The target is S-adenosylmethionine decarboxylase proenzyme from Bacillales.

Target sequence: MNTMGRHVIAELKDCNLEKLIDMQYMERVFVDAALEAGAEVREVVFHKFAPYGISGVVIISESHLTIHSFPEHKYASIDIYTCGDLDPHVAANYIMGSLEAKSTQSLELSRGIGPIKINQ

Starting binder sequence: MSKRTKELLEQIQATDDLNEWAELARQLFDVLDRELDEGFAKIAEGNKAALFKANKDFAEASMIAIQRLLELQERAAQ

Here is the predicted structure of the unmutated complex.
Amino acid sequence: MNTMGRHVIAELKDCNLEKLIDMQYMERVFVDAALEAGAEVREVVFHKFAPYGISGVVIISESHLTIHSFPEHKYASIDIYTCGDLDPHVAANYIMGSLEAKSTQSLELSRGIGPIKINQ
Amino acid sequence: MSKRTKELLEQIQATDDLNEWAELARQLFDVLDRELDEGFAKIAEGNKAALFKANKDFAEASMIAIQRLLELQERAAQ
């Protein structure tokens, strides 16, 4: 079994608003988070939507990192799917710190087989 | 948001069983991931709208599912 992936889904609350609406910063954060986790970045696709929201995806090898922000609530939803021996929590923790989230909720899925792991 | 996603979210919000929640959530995220993959495939055709819609749907659906999980965990703790 060599295709099993780990998938962290996290809700970031009370983030730093200036950082949450800064698309260049967000791109840097997500690329750096992927590199910190040991991933190889393939493509980066980010988009601003009215009034200040950001939707973005970083494609790594056979998986991804995503963000969709809701700046009116100082809130972002992220998901980080990694394959192999990569630890998605490395990237998640980097992003949570970079956006200065004051509280977070997360869960982890083991793709293919295995239970959902719930993190606080 | 797709009909399948809406149906899964309705079941997620209705269940009082954490094991059932987990099975439904696995199905939900599989659907959402497939929609992201379909969006990625359309980028080569110059169509980014599908990807951003799938990303927004993912975010909204995950928020609903996680909110229900928190409610179930709180009930179990009492």

Nothing here was measured at the bench; every structure and outcome is a computational prediction.

## Variant 1: F52Y and A59Y

The binder substitutions F52Y and A59Y, both in helix 3, scored about level with the starting design. F52 had packed against the target's V45, F46, H47 and S55, whereas tyrosine kept only H47. Y59 retained the target's H68 and F70 and added S77, while contacts along binder helix 2 shifted. Gains and losses may have cancelled, and the start remained the working design.

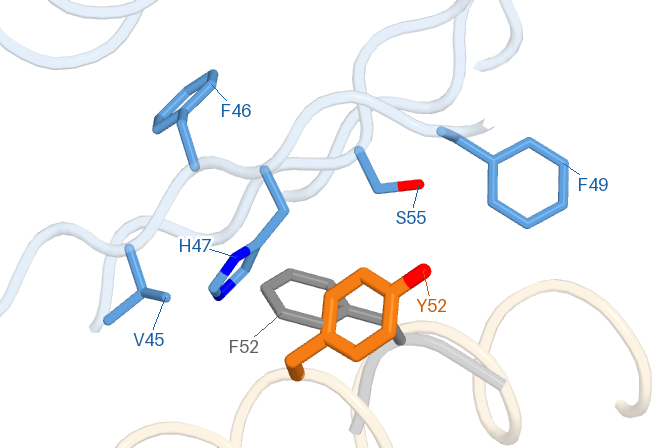
F52Y beside target V45, F46, H47, F49 and S55, with the old side chain in gray, the new one in orange and target residues in blue. Here and below, any dashes link polar atoms that lie close in one sampled model; some don't hold up in repeat predictions, and the text doesn't count them.

## Variant 2: F58N

F58N, in helix 3, was predicted to weaken binding and was dropped. The phenylalanine had rested on the target's strand residues H7, I9 and D79, and without it the binder could not be placed reliably. A small, polar asparagine probably could not cover the same surface.

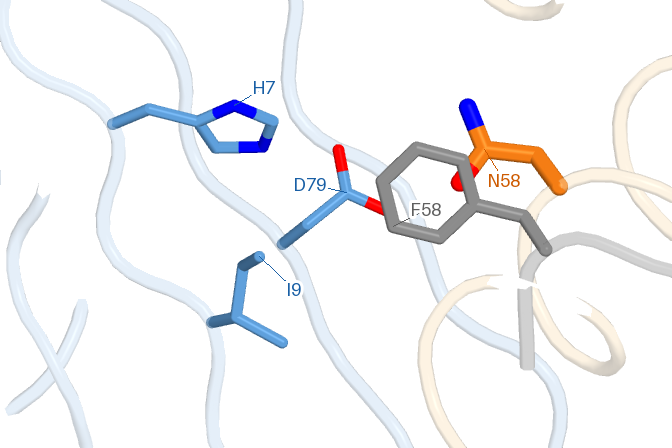
F58N with the target's H7, I9 and D79.

## Variant 3: D30Y and K56R

Together, D30Y in helix 2 and K56R in helix 3 scored below the working design. D30 had formed a salt bridge with target R111, and K56 had lain against target H68. Losing the charge pair is a plausible cause, but the variant's placement was uncertain and neither substitution was tested alone.

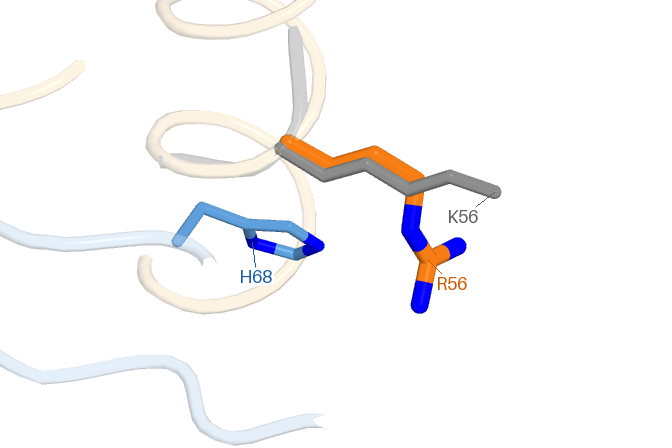
K56R near target H68, with the variant overlaid on the earlier design's pose.

## Variant 4: D30P

D30P also lowered predicted binding, leaving no dependable model of the complex. Proline cannot replace the aspartate's salt bridge to target R111, and it lacks the backbone hydrogen that helps hold a helix together. It may therefore have disturbed helix 2 as well.

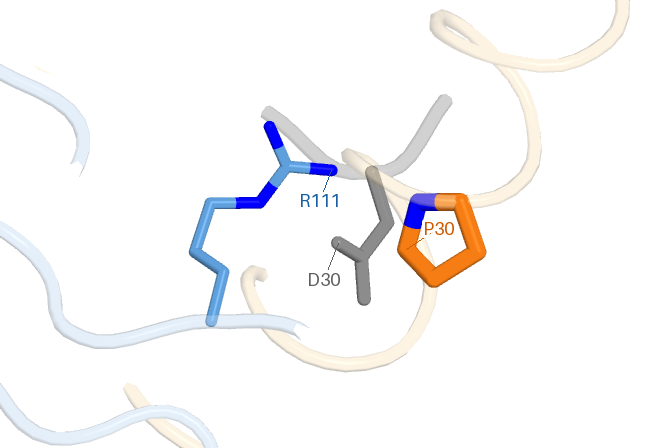
D30P next to the target's R111.

## Variant 5: D30P and E60Q

Pairing D30P with E60Q again scored below the working design. E60, in helix 3, had only grazed target F70, while D30 had held the bridge to target R111. The new contacts were unresolved, and since proline was unfavorable by itself, the result said little about glutamine.

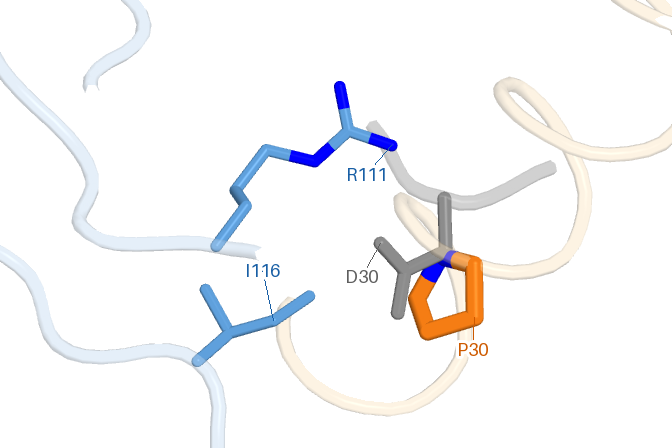
D30P with target R111 and I116.

## Variant 6: K48I

The helix 3 substitution K48I was predicted to weaken binding. Lysine had made only glancing contact with target V45. Isoleucine might seem a natural partner for valine, yet the binder found no convincing position on the target. The contacts did not explain why.

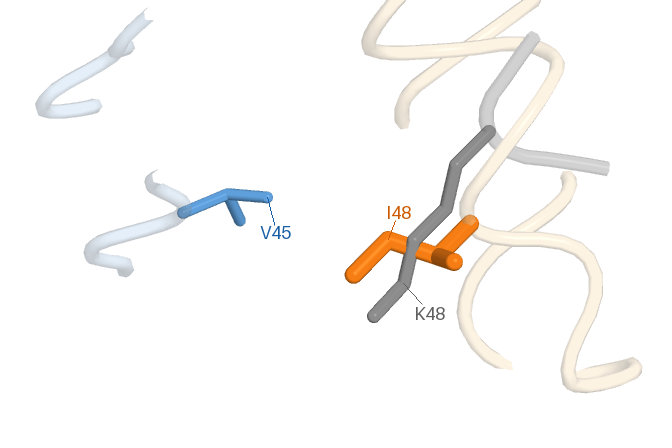
K48I beside the target's V45.

## Variant 7: A22Y and F52E

A22Y with F52E scored below the working design. A22, in helix 2, had scarcely reached target I116, but F52 had covered the target's V45, F46, H47 and S55. Putting a charge on that largely nonpolar patch was probably costly, although without a trustworthy structure the bulky tyrosine could not be ruled out.

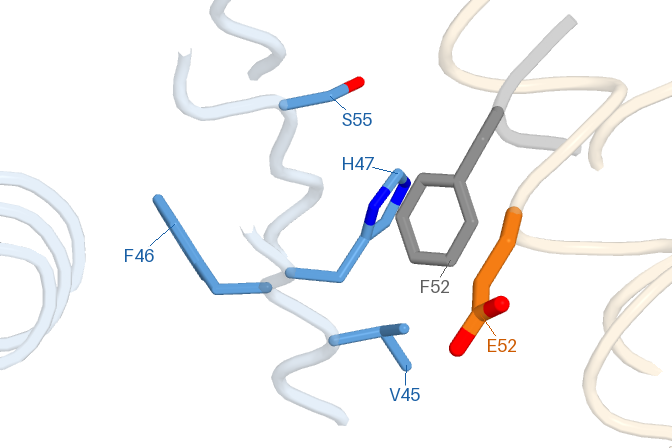
F52E with target V45, F46, H47 and S55.

## Variant 8: L51R and S62Y

Predicted binding fell with L51R and S62Y, both in helix 3. L51 had packed against the target's V45 and V57, and S62 had hydrogen-bonded to its E11 and S77. No clear arrangement emerged for the variant. Arginine may have suited the valines poorly, or tyrosine may have crowded the space that serine occupied.

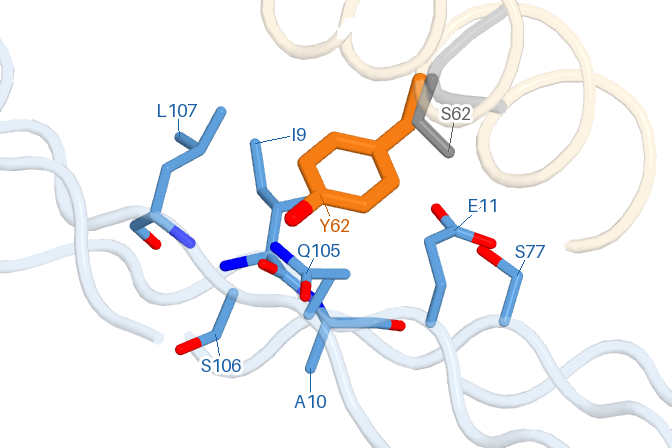
S62Y overlaid on the earlier design's pose, among target residues including I9, E11, S77 and L107.

## Variant 9: F29R and F58H

F29R and F58H scored below the working design, which was still the starting sequence. From helix 2, F29 had contacted target I9 and L109, while F58 met target H7, I9 and D79. Both rings around that isoleucine became more polar side chains, which likely cost hydrophobic packing, though the resulting complex was too uncertain to interpret.

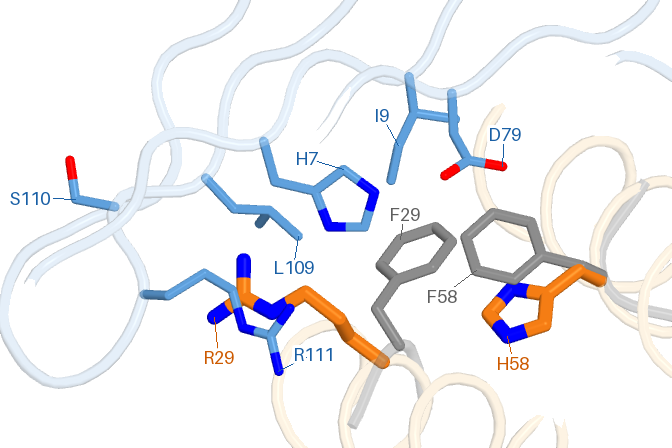
F29R and F58H overlaid on the earlier design's pose, near target residues including H7, I9, D79 and L109.

## Variant 10: D33S

D33S, in helix 2, was predicted to strengthen binding greatly and became the working design. The aspartate had formed a salt bridge with target R111, but it also sat close to the negatively charged target D79. Neutral serine kept a hydrogen bond to that arginine without the repulsion.

Relieving the like-charge pairing apparently outweighed losing the salt bridge, along with binder R26's hydrogen bond to the target G114 backbone and binder L69's contact with target I118.

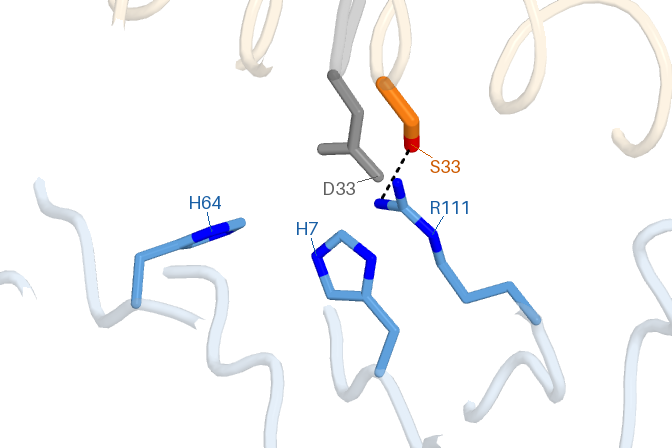
D33S with the target's H7, H64 and R111.

## Variant 11: F29W

F29W scored far below the new working design. Tryptophan kept the phenylalanine's contacts with target I9, L107 and L109 and even added I118. Elsewhere, however, binder W21 came away from target L107, and binder S62 lost its hydrogen bonds to target E11 and S77. The larger ring may have gained local contact at the expense of the overall fit.

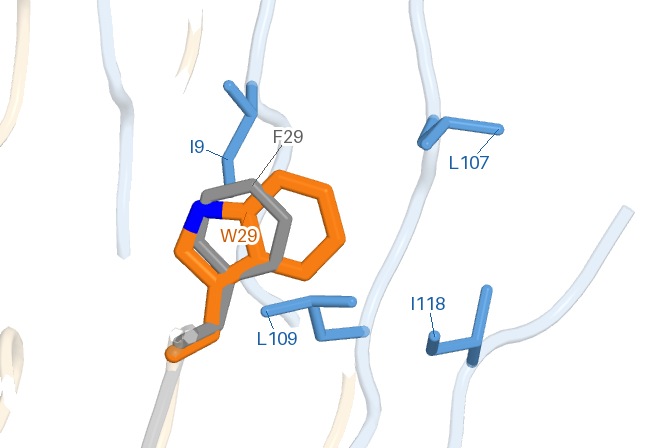
F29W among target I9, L107, L109 and I118.

## Variant 12: F29V

Going smaller with F29V was predicted to weaken binding sharply. Valine still touched target I9 and L109 but no longer reached L107. New contacts from binder L69 to target I118 and from binder Q73 to target Q120 did not compensate. Taken with the tryptophan result, this suggested that the hydrophobic site was sensitive to size and shape, and F29 stayed.

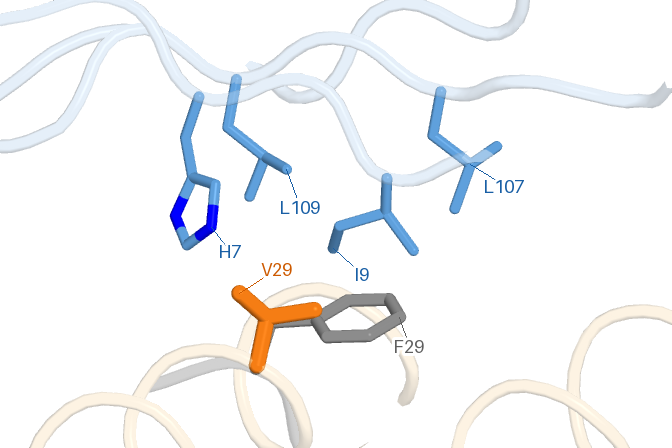
F29V with target H7, I9, L107 and L109.

## Variant 13: I66F and L70E

I66F and L70E, a turn apart in helix 3, scored far above the working design, and both were carried forward. Isoleucine had contacted target I9 and E11, whereas phenylalanine also spread over A10, Q105, S106 and L107. Binder position 70 exchanged packing against target Q105 for a salt bridge with target K13, though it brought a like charge near target E11.

Binder M63 also gained contact with target F70, while binder S62 lost its hydrogen bonds. A broad ring across the strands and a new charge pair could each have helped, but this variant did not separate them.

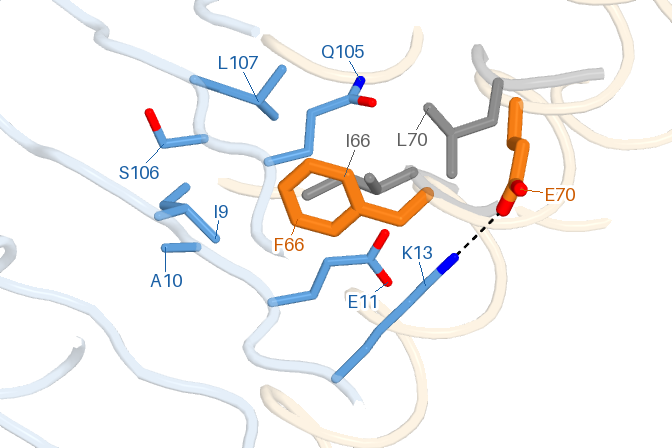
I66F and L70E with target I9, A10, E11, K13, Q105, S106 and L107.

## Variant 14: A22E

A22E left predicted binding essentially unchanged and was not kept. Alanine had just brushed target I116, and the longer glutamate reached target I118. An acidic side chain probably had little to gain from an isoleucine at the rim of the interface.

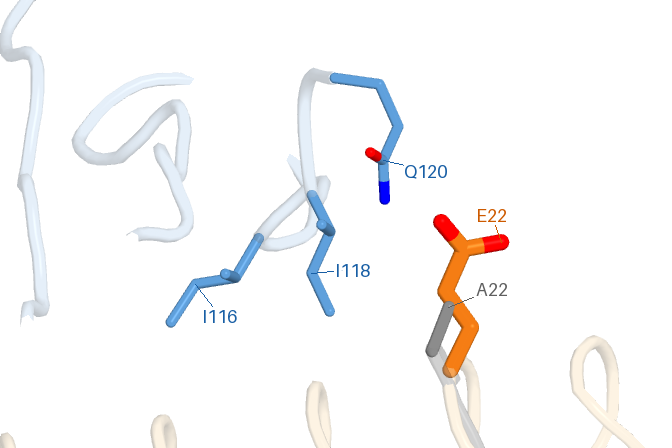
A22E near the target's I116, I118 and Q120.

## Variant 15: F52Y and M63R

The combination of F52Y and M63R scored below the working design. Tyrosine held on to target V45 and H47 but lost F46 and S55. Further along helix 3, methionine had touched the target's F70 and Y75, while arginine kept only Y75, and binder E60 also lost target F70. Packing thinned at both sites, so either substitution could have contributed.

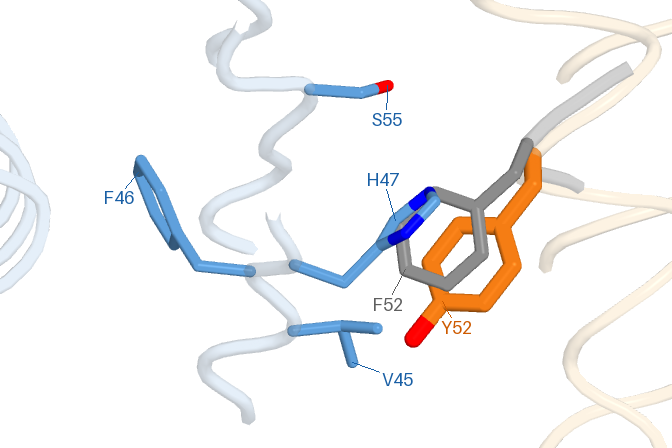
F52Y beside target V45, F46, H47 and S55.

## Variant 16: R26Q and E70L

R26Q with E70L was predicted to weaken binding. In helix 2, arginine and glutamine alike only skimmed the target loop around G114. Restoring leucine at binder position 70 removed the salt bridge to target K13, and binder F66 slipped off target A10. This hinted that the glutamate was useful despite its acidic neighbor, though R26Q may have shared the blame.

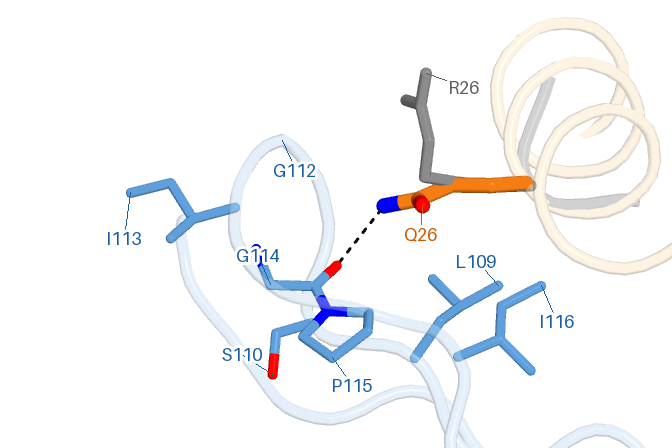
R26Q alongside target L109, S110 and the stretch from G112 to I116.

## Variant 17: Q73L

Q73L, late in helix 3, scored below the working design. Glutamine had lightly touched target Q105 and I118, whereas leucine packed against target Q120. Binder S62 regained a hydrogen bond to target E11, but binder F66 lost target A10. A polar side chain may better suit these target glutamines, although the contacts gave no clear answer.

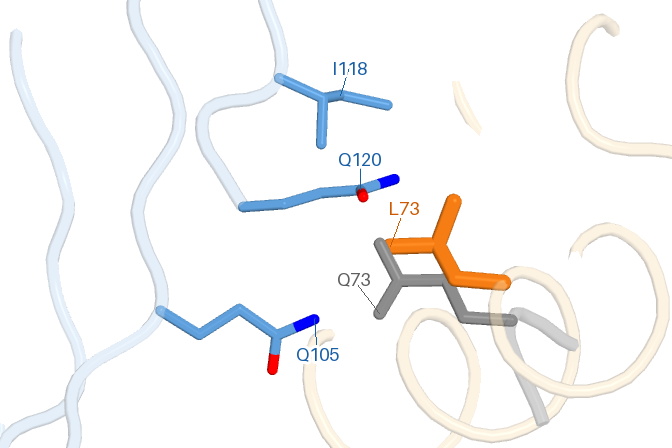
Q73L with the target's Q105, I118 and Q120.

## Variant 18: L51F and K56E

L51F and K56E were predicted to strengthen binding, and both entered the working design. Leucine had contacted target V57, and phenylalanine extended that to G56, where the absence of a side chain can let a ring approach the backbone. Glutamate lay against target H68 just as lysine had.

In helix 2, binder F40 traded target I59 for T66 and binder I43 gained target V45, while binder N55 in helix 3 lost a hydrogen bond to target T66. The benefit could have come from the ring, the charge reversal or both.

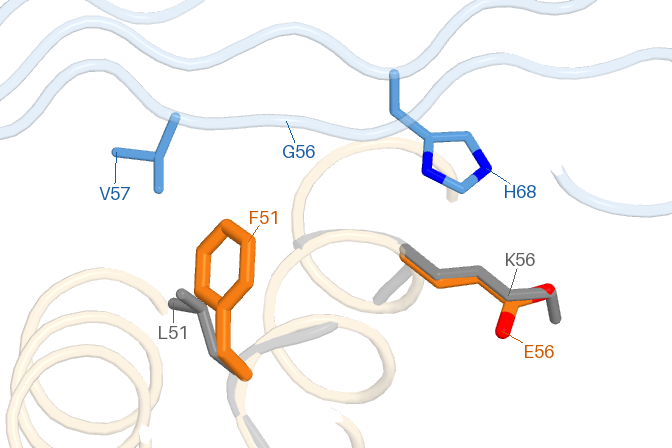
L51F and K56E with target G56, V57 and H68.

## The final design

The best design overall carried D33S, L51F, K56E, I66F and L70E, and it scored far above the start with a confidently predicted interface.

Final binder sequence: MSKRTKELLEQIQATDDLNEWAELARQLFDVLSRELDEGFAKIAEGNKAAFFKANEDFAEASMIAFQRLEELQERAAQ

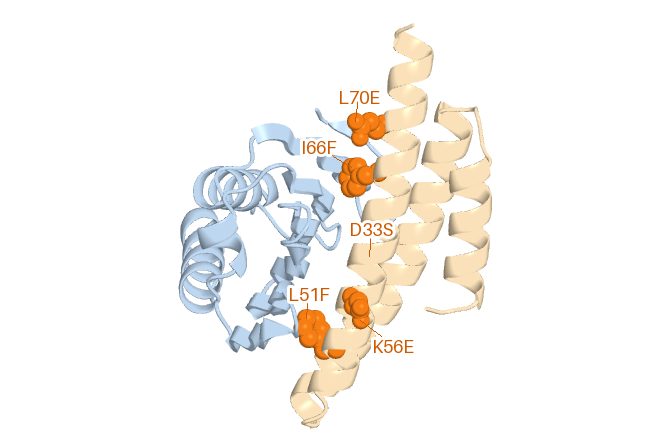
The whole final complex, with the target in pale blue, the binder in pale orange and side chains that differ from the start as orange spheres.

## What this target wants

The predictions favored aromatic packing across the target's strands. Binder F29 and F58 shared target I9, F52 covered the target's V45 to H47, and F40 met target V57. Binder F51 and F66 extended this surface over target G56 and Q105 to L107, though each arrived with a second substitution.

Around that core, the predictions favored polar residues matched to nearby charges. Neutral serine beat aspartate at binder position 33, near target D79. In the final model, binder D37 and E70 paired with target R111 and K13, respectively, and binder N55 and Q73 hydrogen-bonded to target S55 and Q105.

On the binder, the predictions argued against tryptophan or valine at 29, proline at 30, isoleucine at 48, asparagine at 58 and leucine at 73. Less certainly, since the evidence came from paired substitutions, they also disfavored charged side chains at the packing positions 29, 51, 52 and 63.